The binder covers a surface of the Flavobacterium Imm33-like domain-containing protein formed by strands bearing aromatic and charged side chains, neighbouring loops, one strongly acidic, and a short helix leading into the C-terminus.

Target sequence: MEWNIFEKEQKEICKKYNLEWNSVNENSMLAVNDSLFLNIEPINGLRHNRNGNIEGWYIWSGDEIPHDEENFFKSIHIYHLIDSKPEILKYLGLPVGYRFQIDSKKYEDIWFDEKVANV

Starting nanobody (VHH) sequence: QVQLQESGGGLVQAGGSLRLSCAASGISISIYELAWYRQTPGKQRERIAIITIGGFTNYVDSVKGRFTISRDDAKNTMYLQMNSLIPEDTAVYYCNLTQVLRRNGPEFWGRGTQVTVSS

Folding the sequences together gives this model.
Amino acid sequence: MEWNIFEKEQKEICKKYNLEWNSVNENSMLAVNDSLFLNIEPINGLRHNRNGNIEGWYIWSGDEIPHDEENFFKSIHIYHLIDSKPEILKYLGLPVGYRFQIDSKKYEDIWFDEKVANV
Amino acid sequence: QVQLQESGGGLVQAGGSLRLSCAASGISISIYELAWYRQTPGKQRERIAIITIGGFTNYVDSVKGRFTISRDDAKNTMYLQMNSLIPEDTAVYYCNLTQVLRRNGPEFWGRGTQVTVSS
């Protein structure tokens, strides 16, 4: 599947919310938790500044966050999401400081978080 | 039940180095943003260094290039390496953990450790 399709969707989301598109490289990495791949909802994301080859995206599913576990987030290449969770890729163009929450029933919440941005 | 203990402070001559540690118990630091603050008498506490979950770091101008924040999630500890110390660095240093994954995530503070830089 061509990455340009997802970039077009990213630009459409950014336009909808009057935001500049902030591209990601599909060969870069981001952080996910394991429950993302278990069809648990909602899906949540936040974007910090990029660190080298790691985009600043942190993506997890569910309302609960484990209180004590090392390695809650694990890095993967963004291109692995093309087949496993394509529905999140359109949000990856949001600027640093932005967050999203979505589900399979068209719920979509996108907002700016100063604590995420001001690092 | 959550405790943060700073150590490594003390008296040092100008131009010297110190390494501060912040050991956490009762939580895992792996899903927290970690920061060092300092406070001089009569002034507000200021954030001088931060490290995100993904390892992105930022510093105030006055310490940039001299101080390095780091985290060791396996040892549940964060550090501040302080080089080329000057008398203006004299302060009480506090570690801070902030959970940003939830909108109203918890924040924890250490008790502080004194650093005194003599000329």

Numbering is sequential along each chain rather than by an antibody scheme, and all substitutions are in the binder. Every structure and outcome described here is computed from a model of the interface, not measured.

Design 1 introduces p.Ser28Asn in CDR1 and p.Thr98Tyr in CDR3. Ser28 rests against target Asp68, while Thr98 has no consistent contact. Predicted affinity increases, and this design becomes the template. Asn28 only grazes target Glu69, but Tyr98 hydrogen-bonds to target Asp113 and lies against Lys115, which also gains a salt bridge with binder Glu107. The tyrosine's longer reach is a plausible explanation, although neither substitution is tested alone.

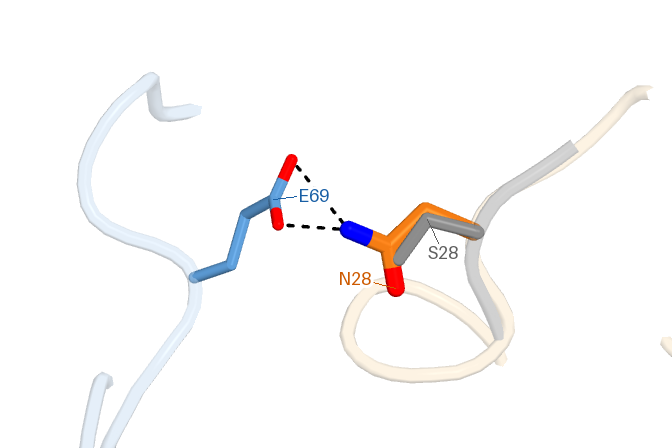
The p.Ser28Asn site near target Glu69, with the earlier binder overlaid on the new pose (old side chain gray, new orange, target residues blue). Each close-up shows one of several predicted models, with close polar atoms joined by dashes; some don't hold up in repeat predictions, and the text doesn't count them.

Design 2 combines p.Ile50Val and p.Ile53Pro in CDR2 with p.Tyr98Arg. Ile50 touches target Val119, Ile53 touches target Phe73, and Tyr98 engages target Asp113 and Lys115. The calculation strongly disfavors the combination. No reliable binding pose emerges, so contacts cannot show which change is responsible.

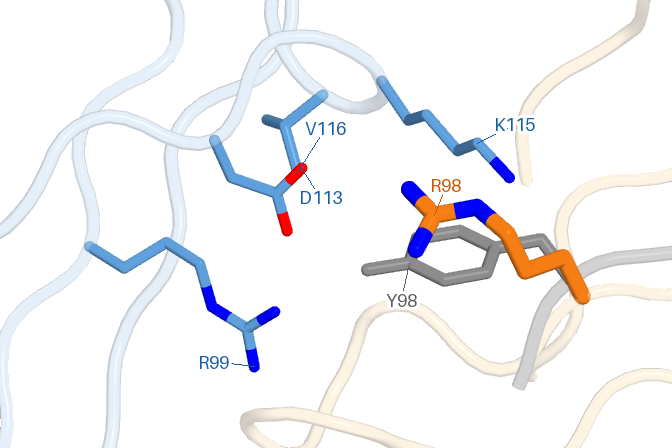
The p.Tyr98Arg substitution with target Arg99, Asp113, Lys115 and Val116.

Design 3 carries only p.Tyr98Lys, replacing the ring that meets target Asp113 and Lys115. It is expected to be a weaker binder. Lys98 loses the hydrogen bond and scarcely reaches Lys115, and binder Glu33 loses its bond to target His48. A flexible cation probably makes a poor neighbour for the target's lysine.

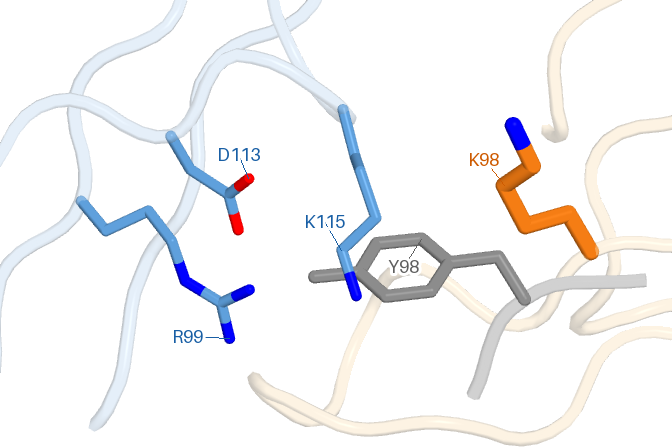
The p.Tyr98Lys substitution beside target Arg99, Asp113 and Lys115.

Design 4 pairs p.Ser30Thr in CDR1 with p.Tyr98Arg. Ser30 brushes target Glu69, and Tyr98 bonds to target Asp113. The pair underperforms in silico. Thr30 gains a hydrogen bond to the Glu69 backbone, while Arg98 stays against target Lys115 without bonding to Asp113. That loss may outweigh the gain in CDR1.

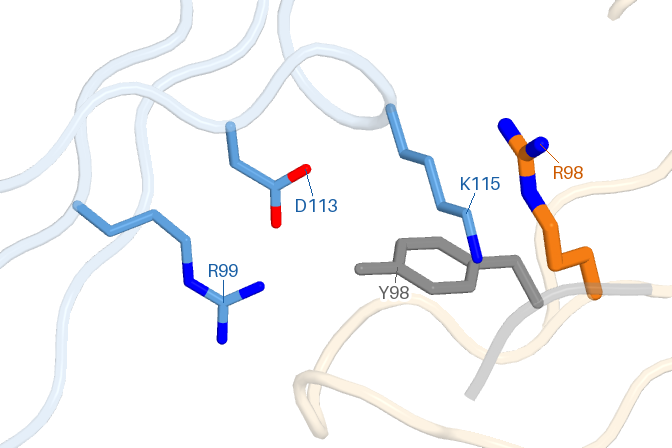
The p.Tyr98Arg substitution beside target Arg99, Asp113 and Lys115.

Design 5 applies p.Ser30Arg to the same serine at the edge of target Glu69. It is favored by the calculation and becomes the template. Arg30 lies along target Glu69 and Glu70, and binder Asn28 gains a hydrogen bond to target Asp68. A long, positive side chain likely suits this acidic loop.

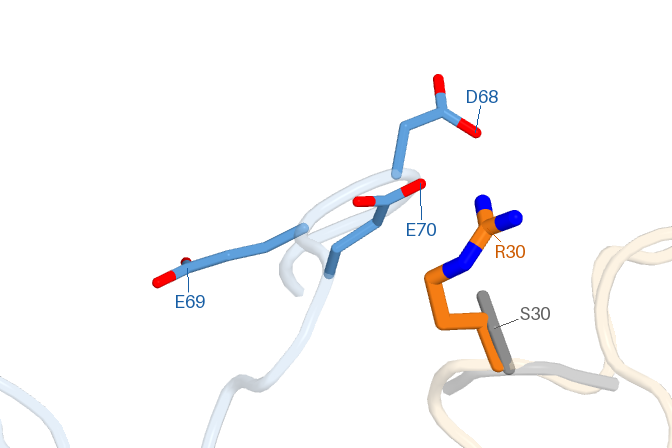
The p.Ser30Arg substitution with target Asp68, Glu69 and Glu70.

Design 6 makes p.Tyr98Ile. In the current template, Tyr98 hydrogen-bonds to target Arg99 and Asp113 and leans on Lys115. Predicted affinity decreases. Ile98 keeps the Lys115 contact but forms neither bond, suggesting that nonpolar bulk cannot replace a ring tipped with a hydroxyl.

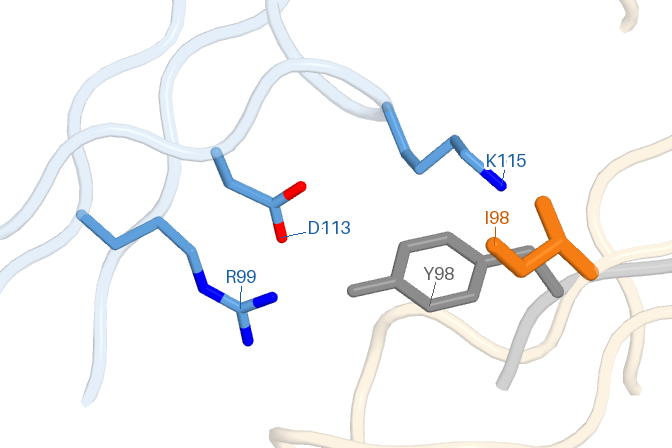
The p.Tyr98Ile substitution near target Arg99, Asp113 and Lys115.

Design 7 alters CDR2 through p.Ile50Tyr, p.Ile53Gln and p.Tyr59Asp. The isoleucines touch target Val119 and Phe73, respectively, and Tyr59 skims Val119. The result is expected to bind more weakly. Tyr50 contacts target His48 and Val119, Gln53 makes a main-chain hydrogen bond with target Phe72, and Asp59 remains peripheral. Binder Glu33 no longer nestles against His48, and binder Thr52 loses its bond to target Tyr58, so the new contacts may come at the expense of better ones.

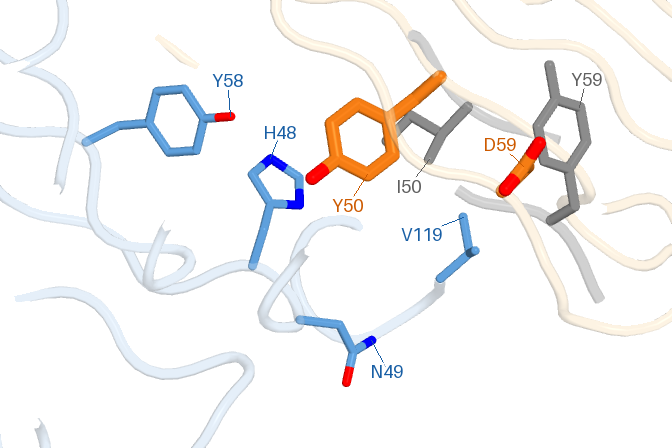
The p.Ile50Tyr and p.Tyr59Asp substitutions with target His48, Asn49, Tyr58 and Val119.

Design 8 contains p.Phe56Ala in CDR2 with p.Tyr98Val and p.Val100Pro in CDR3. Phe56 touches target Ile54, Tyr98 bonds to target Arg99 and Asp113, and Val100 touches target Leu46 while its backbone bonds to Arg99. Predicted affinity falls sharply. The pose shifts, leaving Ala56 without a stable partner, Val98 with only target Lys115, and Pro100 with only the backbone bond. Losing side-chain contacts at several sites probably accounts for the drop.

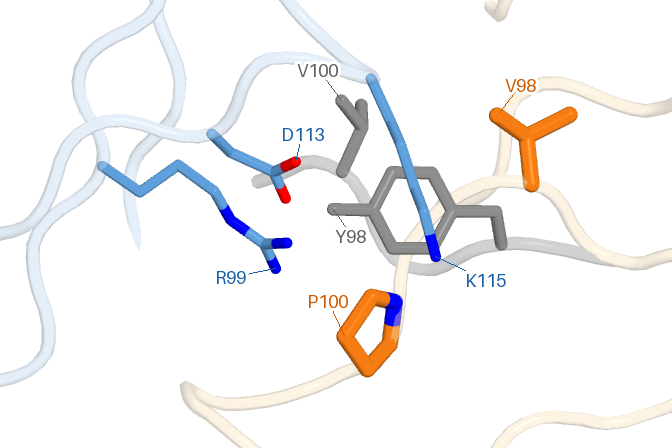
The p.Val100Pro and p.Tyr98Val sites near target Arg99, Asp113 and Lys115, with the earlier binder overlaid on the new pose.

Design 9 joins p.Glu33Asp in CDR1 to p.Tyr98Ile. Glu33 both bonds to and rests against target His48, while Tyr98 bridges target Arg99 and Asp113. This design underperforms badly in silico. Ile98 again lacks the tyrosine's bonds, and Asp33 keeps the His48 bond but loses the close fit. Because p.Tyr98Ile alone costs less, glutamate's extra methylene appears to matter.

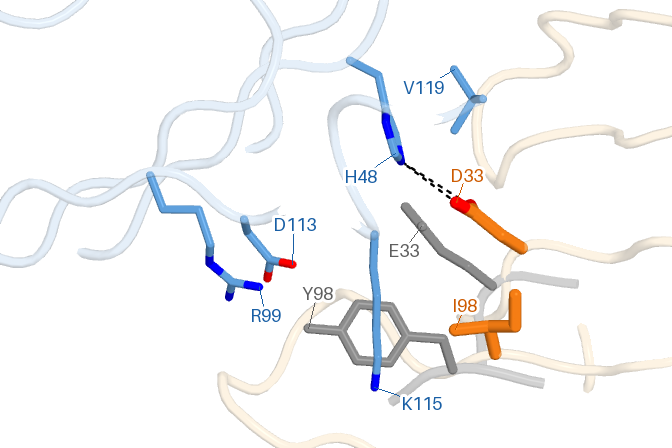
The p.Tyr98Ile and p.Glu33Asp substitutions with target His48, Arg99, Asp113, Lys115 and Val119.

Design 10 makes p.Ile50Pro, opposite target Val119. A much weaker binder is predicted. Pro50 still touches Val119, but binder Thr52 loses packing against target Tyr58, and binder Thr57 loses a backbone bond to target Asn51. Proline, which is rigid and lacks an amide hydrogen, may disturb the shape of CDR2.

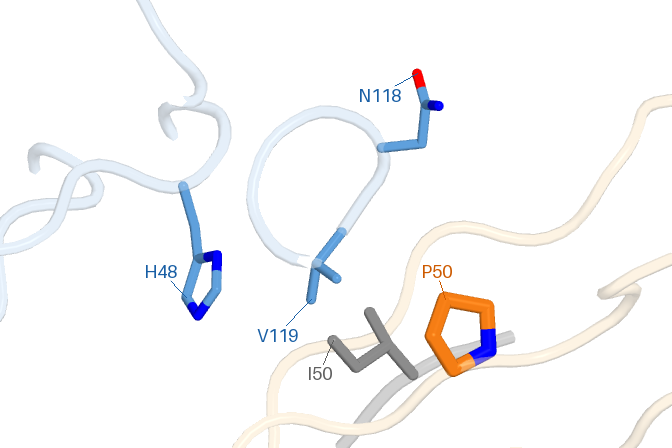
The p.Ile50Pro substitution near target His48, Asn118 and Val119.

Design 11 combines p.Ile50Pro and p.Gly54Thr in CDR2 with p.Arg102Ile in CDR3. Ile50 meets target Val119, Gly54 hardly reaches target Tyr58 and Phe73, and Arg102 touches target Ile65. The design outperforms the template in silico, and all three substitutions are carried forward. Thr54 hydrogen-bonds to Tyr58 and fits against both aromatic residues, Ile102 contacts target Glu64 and Ile65, and Pro50 retains Val119. Since the proline alone is strongly disfavored, the gain probably comes from filling the space beside the glycine, from nonpolar contact at position 102, or from both.

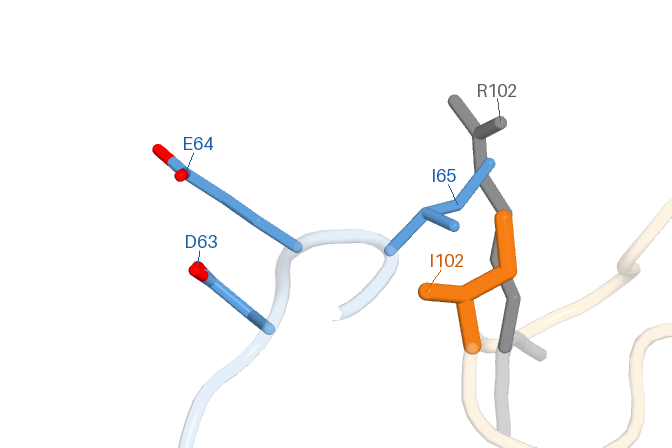
The p.Arg102Ile substitution with target Asp63, Glu64 and Ile65.

Design 12 changes CDR3 through p.Leu101Met, p.Ile102Tyr and p.Glu107Gln. Leu101 sits among target Trp60, Pro66, Phe72 and Phe73, with a backbone bond to Trp60; Ile102 touches target Glu64 and Ile65, and Glu107 touches target Lys115. The calculation disfavors this set. Met101 keeps the aromatic contacts but loses Pro66 and the bond, Tyr102 retains only Ile65, and Gln107 still meets Lys115. Binder Tyr98 also loses its bond to target Arg99. Branched aliphatic side chains may seat this loop better.

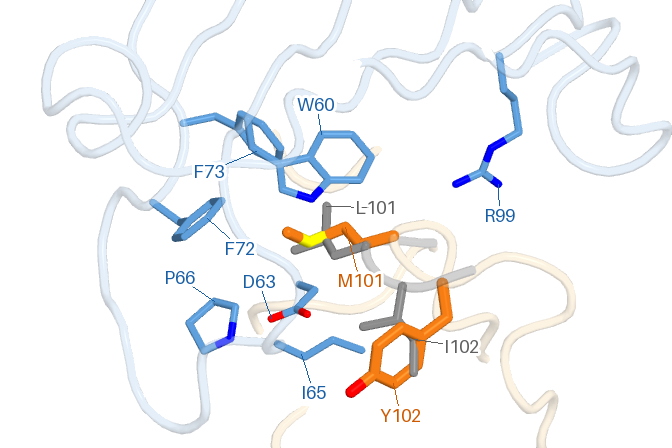
The p.Leu101Met and p.Ile102Tyr substitutions with target Trp60, Asp63, Ile65, Pro66, Phe72, Phe73 and Arg99.

Design 13 carries p.Arg30Lys, p.Asn58Arg and p.Ile102Leu. Arg30 now forms a salt bridge with target Asp68, Asn58 in CDR2 bonds to the backbone of target Asn118, and Ile102 meets target Glu64 and Ile65. Predicted affinity is essentially unchanged, and the template stays. Lys30 pairs with target Glu70 instead, Arg58 trades the hydrogen bond for contact with target Asn49, and Leu102 keeps Ile65. Conserving charge at position 30 and nonpolar character at 102 may explain the tolerance.

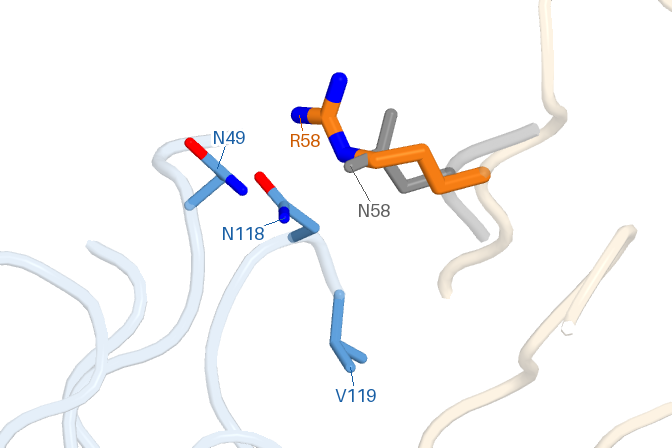
The p.Asn58Arg substitution near target Asn49, Asn118 and Val119.

Design 14 introduces p.Arg30Phe, p.Asn58Pro and p.Tyr98Leu, replacing the partners of target Asp68, Asn118, and Arg99 and Asp113, respectively. It is expected to be a far weaker binder. Phe30 lies along the acidic loop, Pro58 touches target Val119 and Leu98 touches target Lys115, but the salt bridge and hydrogen bonds at these positions disappear. Nonpolar contact seems a poor replacement, although the individual costs cannot be separated.

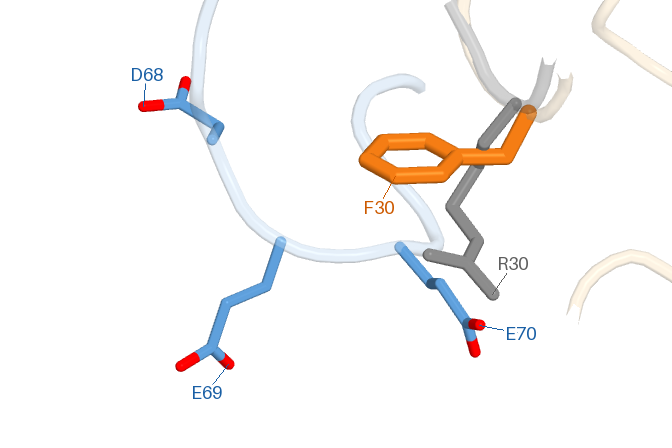
The p.Arg30Phe substitution with target Asp68, Glu69 and Glu70.

Design 15 makes p.Glu107Thr at a residue adjoining target Lys115. The calculation shows no clear preference, so the template is retained. Thr107 preserves the contact, suggesting that a negative charge is dispensable here.

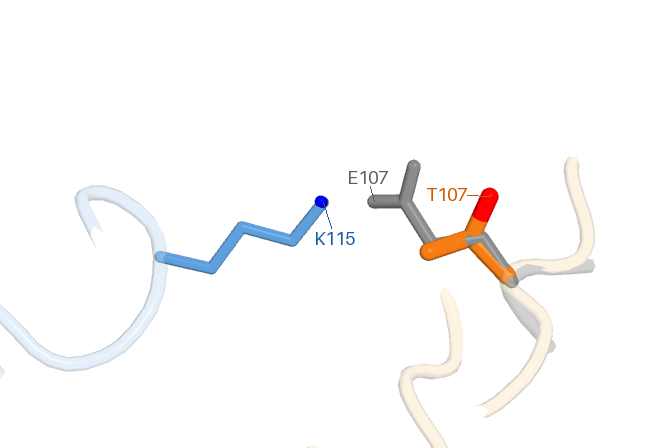
The p.Glu107Thr substitution beside target Lys115.

Design 16 applies p.Ile31Val to a CDR1 residue resting on target Pro66. It performs about equally in silico and is not adopted. Val31 still reaches Pro66, so the extra carbon of isoleucine probably adds little.

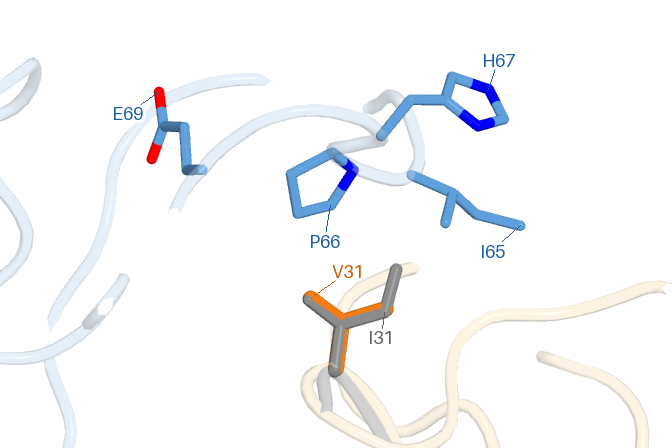
The p.Ile31Val substitution with target Ile65, Pro66, His67 and Glu69.

The best design overall is design 11, carrying p.Ser28Asn, p.Ser30Arg, p.Ile50Pro, p.Gly54Thr, p.Thr98Tyr and p.Arg102Ile. Its interface is modelled with confidence, and it is expected to be a far stronger binder than the starting nanobody.

Final sequence: QVQLQESGGGLVQAGGSLRLSCAASGINIRIYELAWYRQTPGKQRERIAPITITGFTNYVDSVKGRFTISRDDAKNTMYLQMNSLIPEDTAVYYCNLYQVLIRNGPEFWGRGTQVTVSS

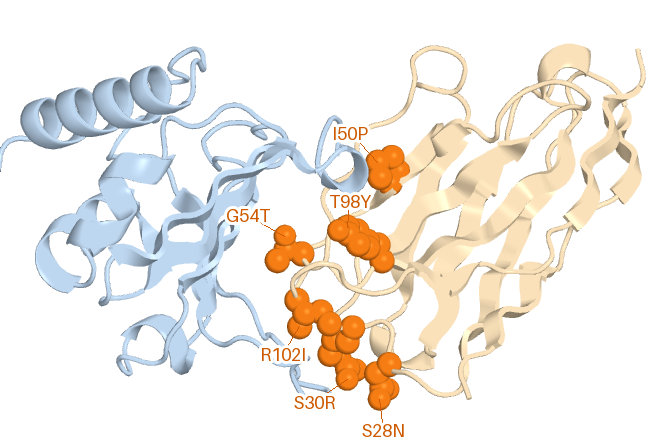
The final complex, with the target pale blue, the binder pale orange and side chains that differ from the start as orange spheres.

Against this target, the predictions favor a binder that surrounds nonpolar contacts with well-placed polar ones. The clearest preference is tyrosine at binder position 98, bonding to target Arg99 and Asp113 while lying against Lys115. Position 30 favors a long cation facing the acidic loop, and position 33 appears to favor glutamate against target His48. In the best model, binder Leu101 occupies the target's Trp60, Phe72 and Phe73 cluster, with branched nonpolar residues nearby at binder positions 53, 100 and 102. Binder Thr54 offers a hydroxyl to target Tyr58, and binder Arg103, never varied, pairs with target Asp109.

Binder positions 31 and 107 tolerate the smaller side chains tried. The predictions disfavor cationic or aliphatic replacements for Tyr98, and combinations that exchange hydrogen bonds and salt bridges for nonpolar contact alone. New prolines warrant caution: every design introducing one is strongly disfavored, except where Pro50 arrives together with Thr54 and Ile102.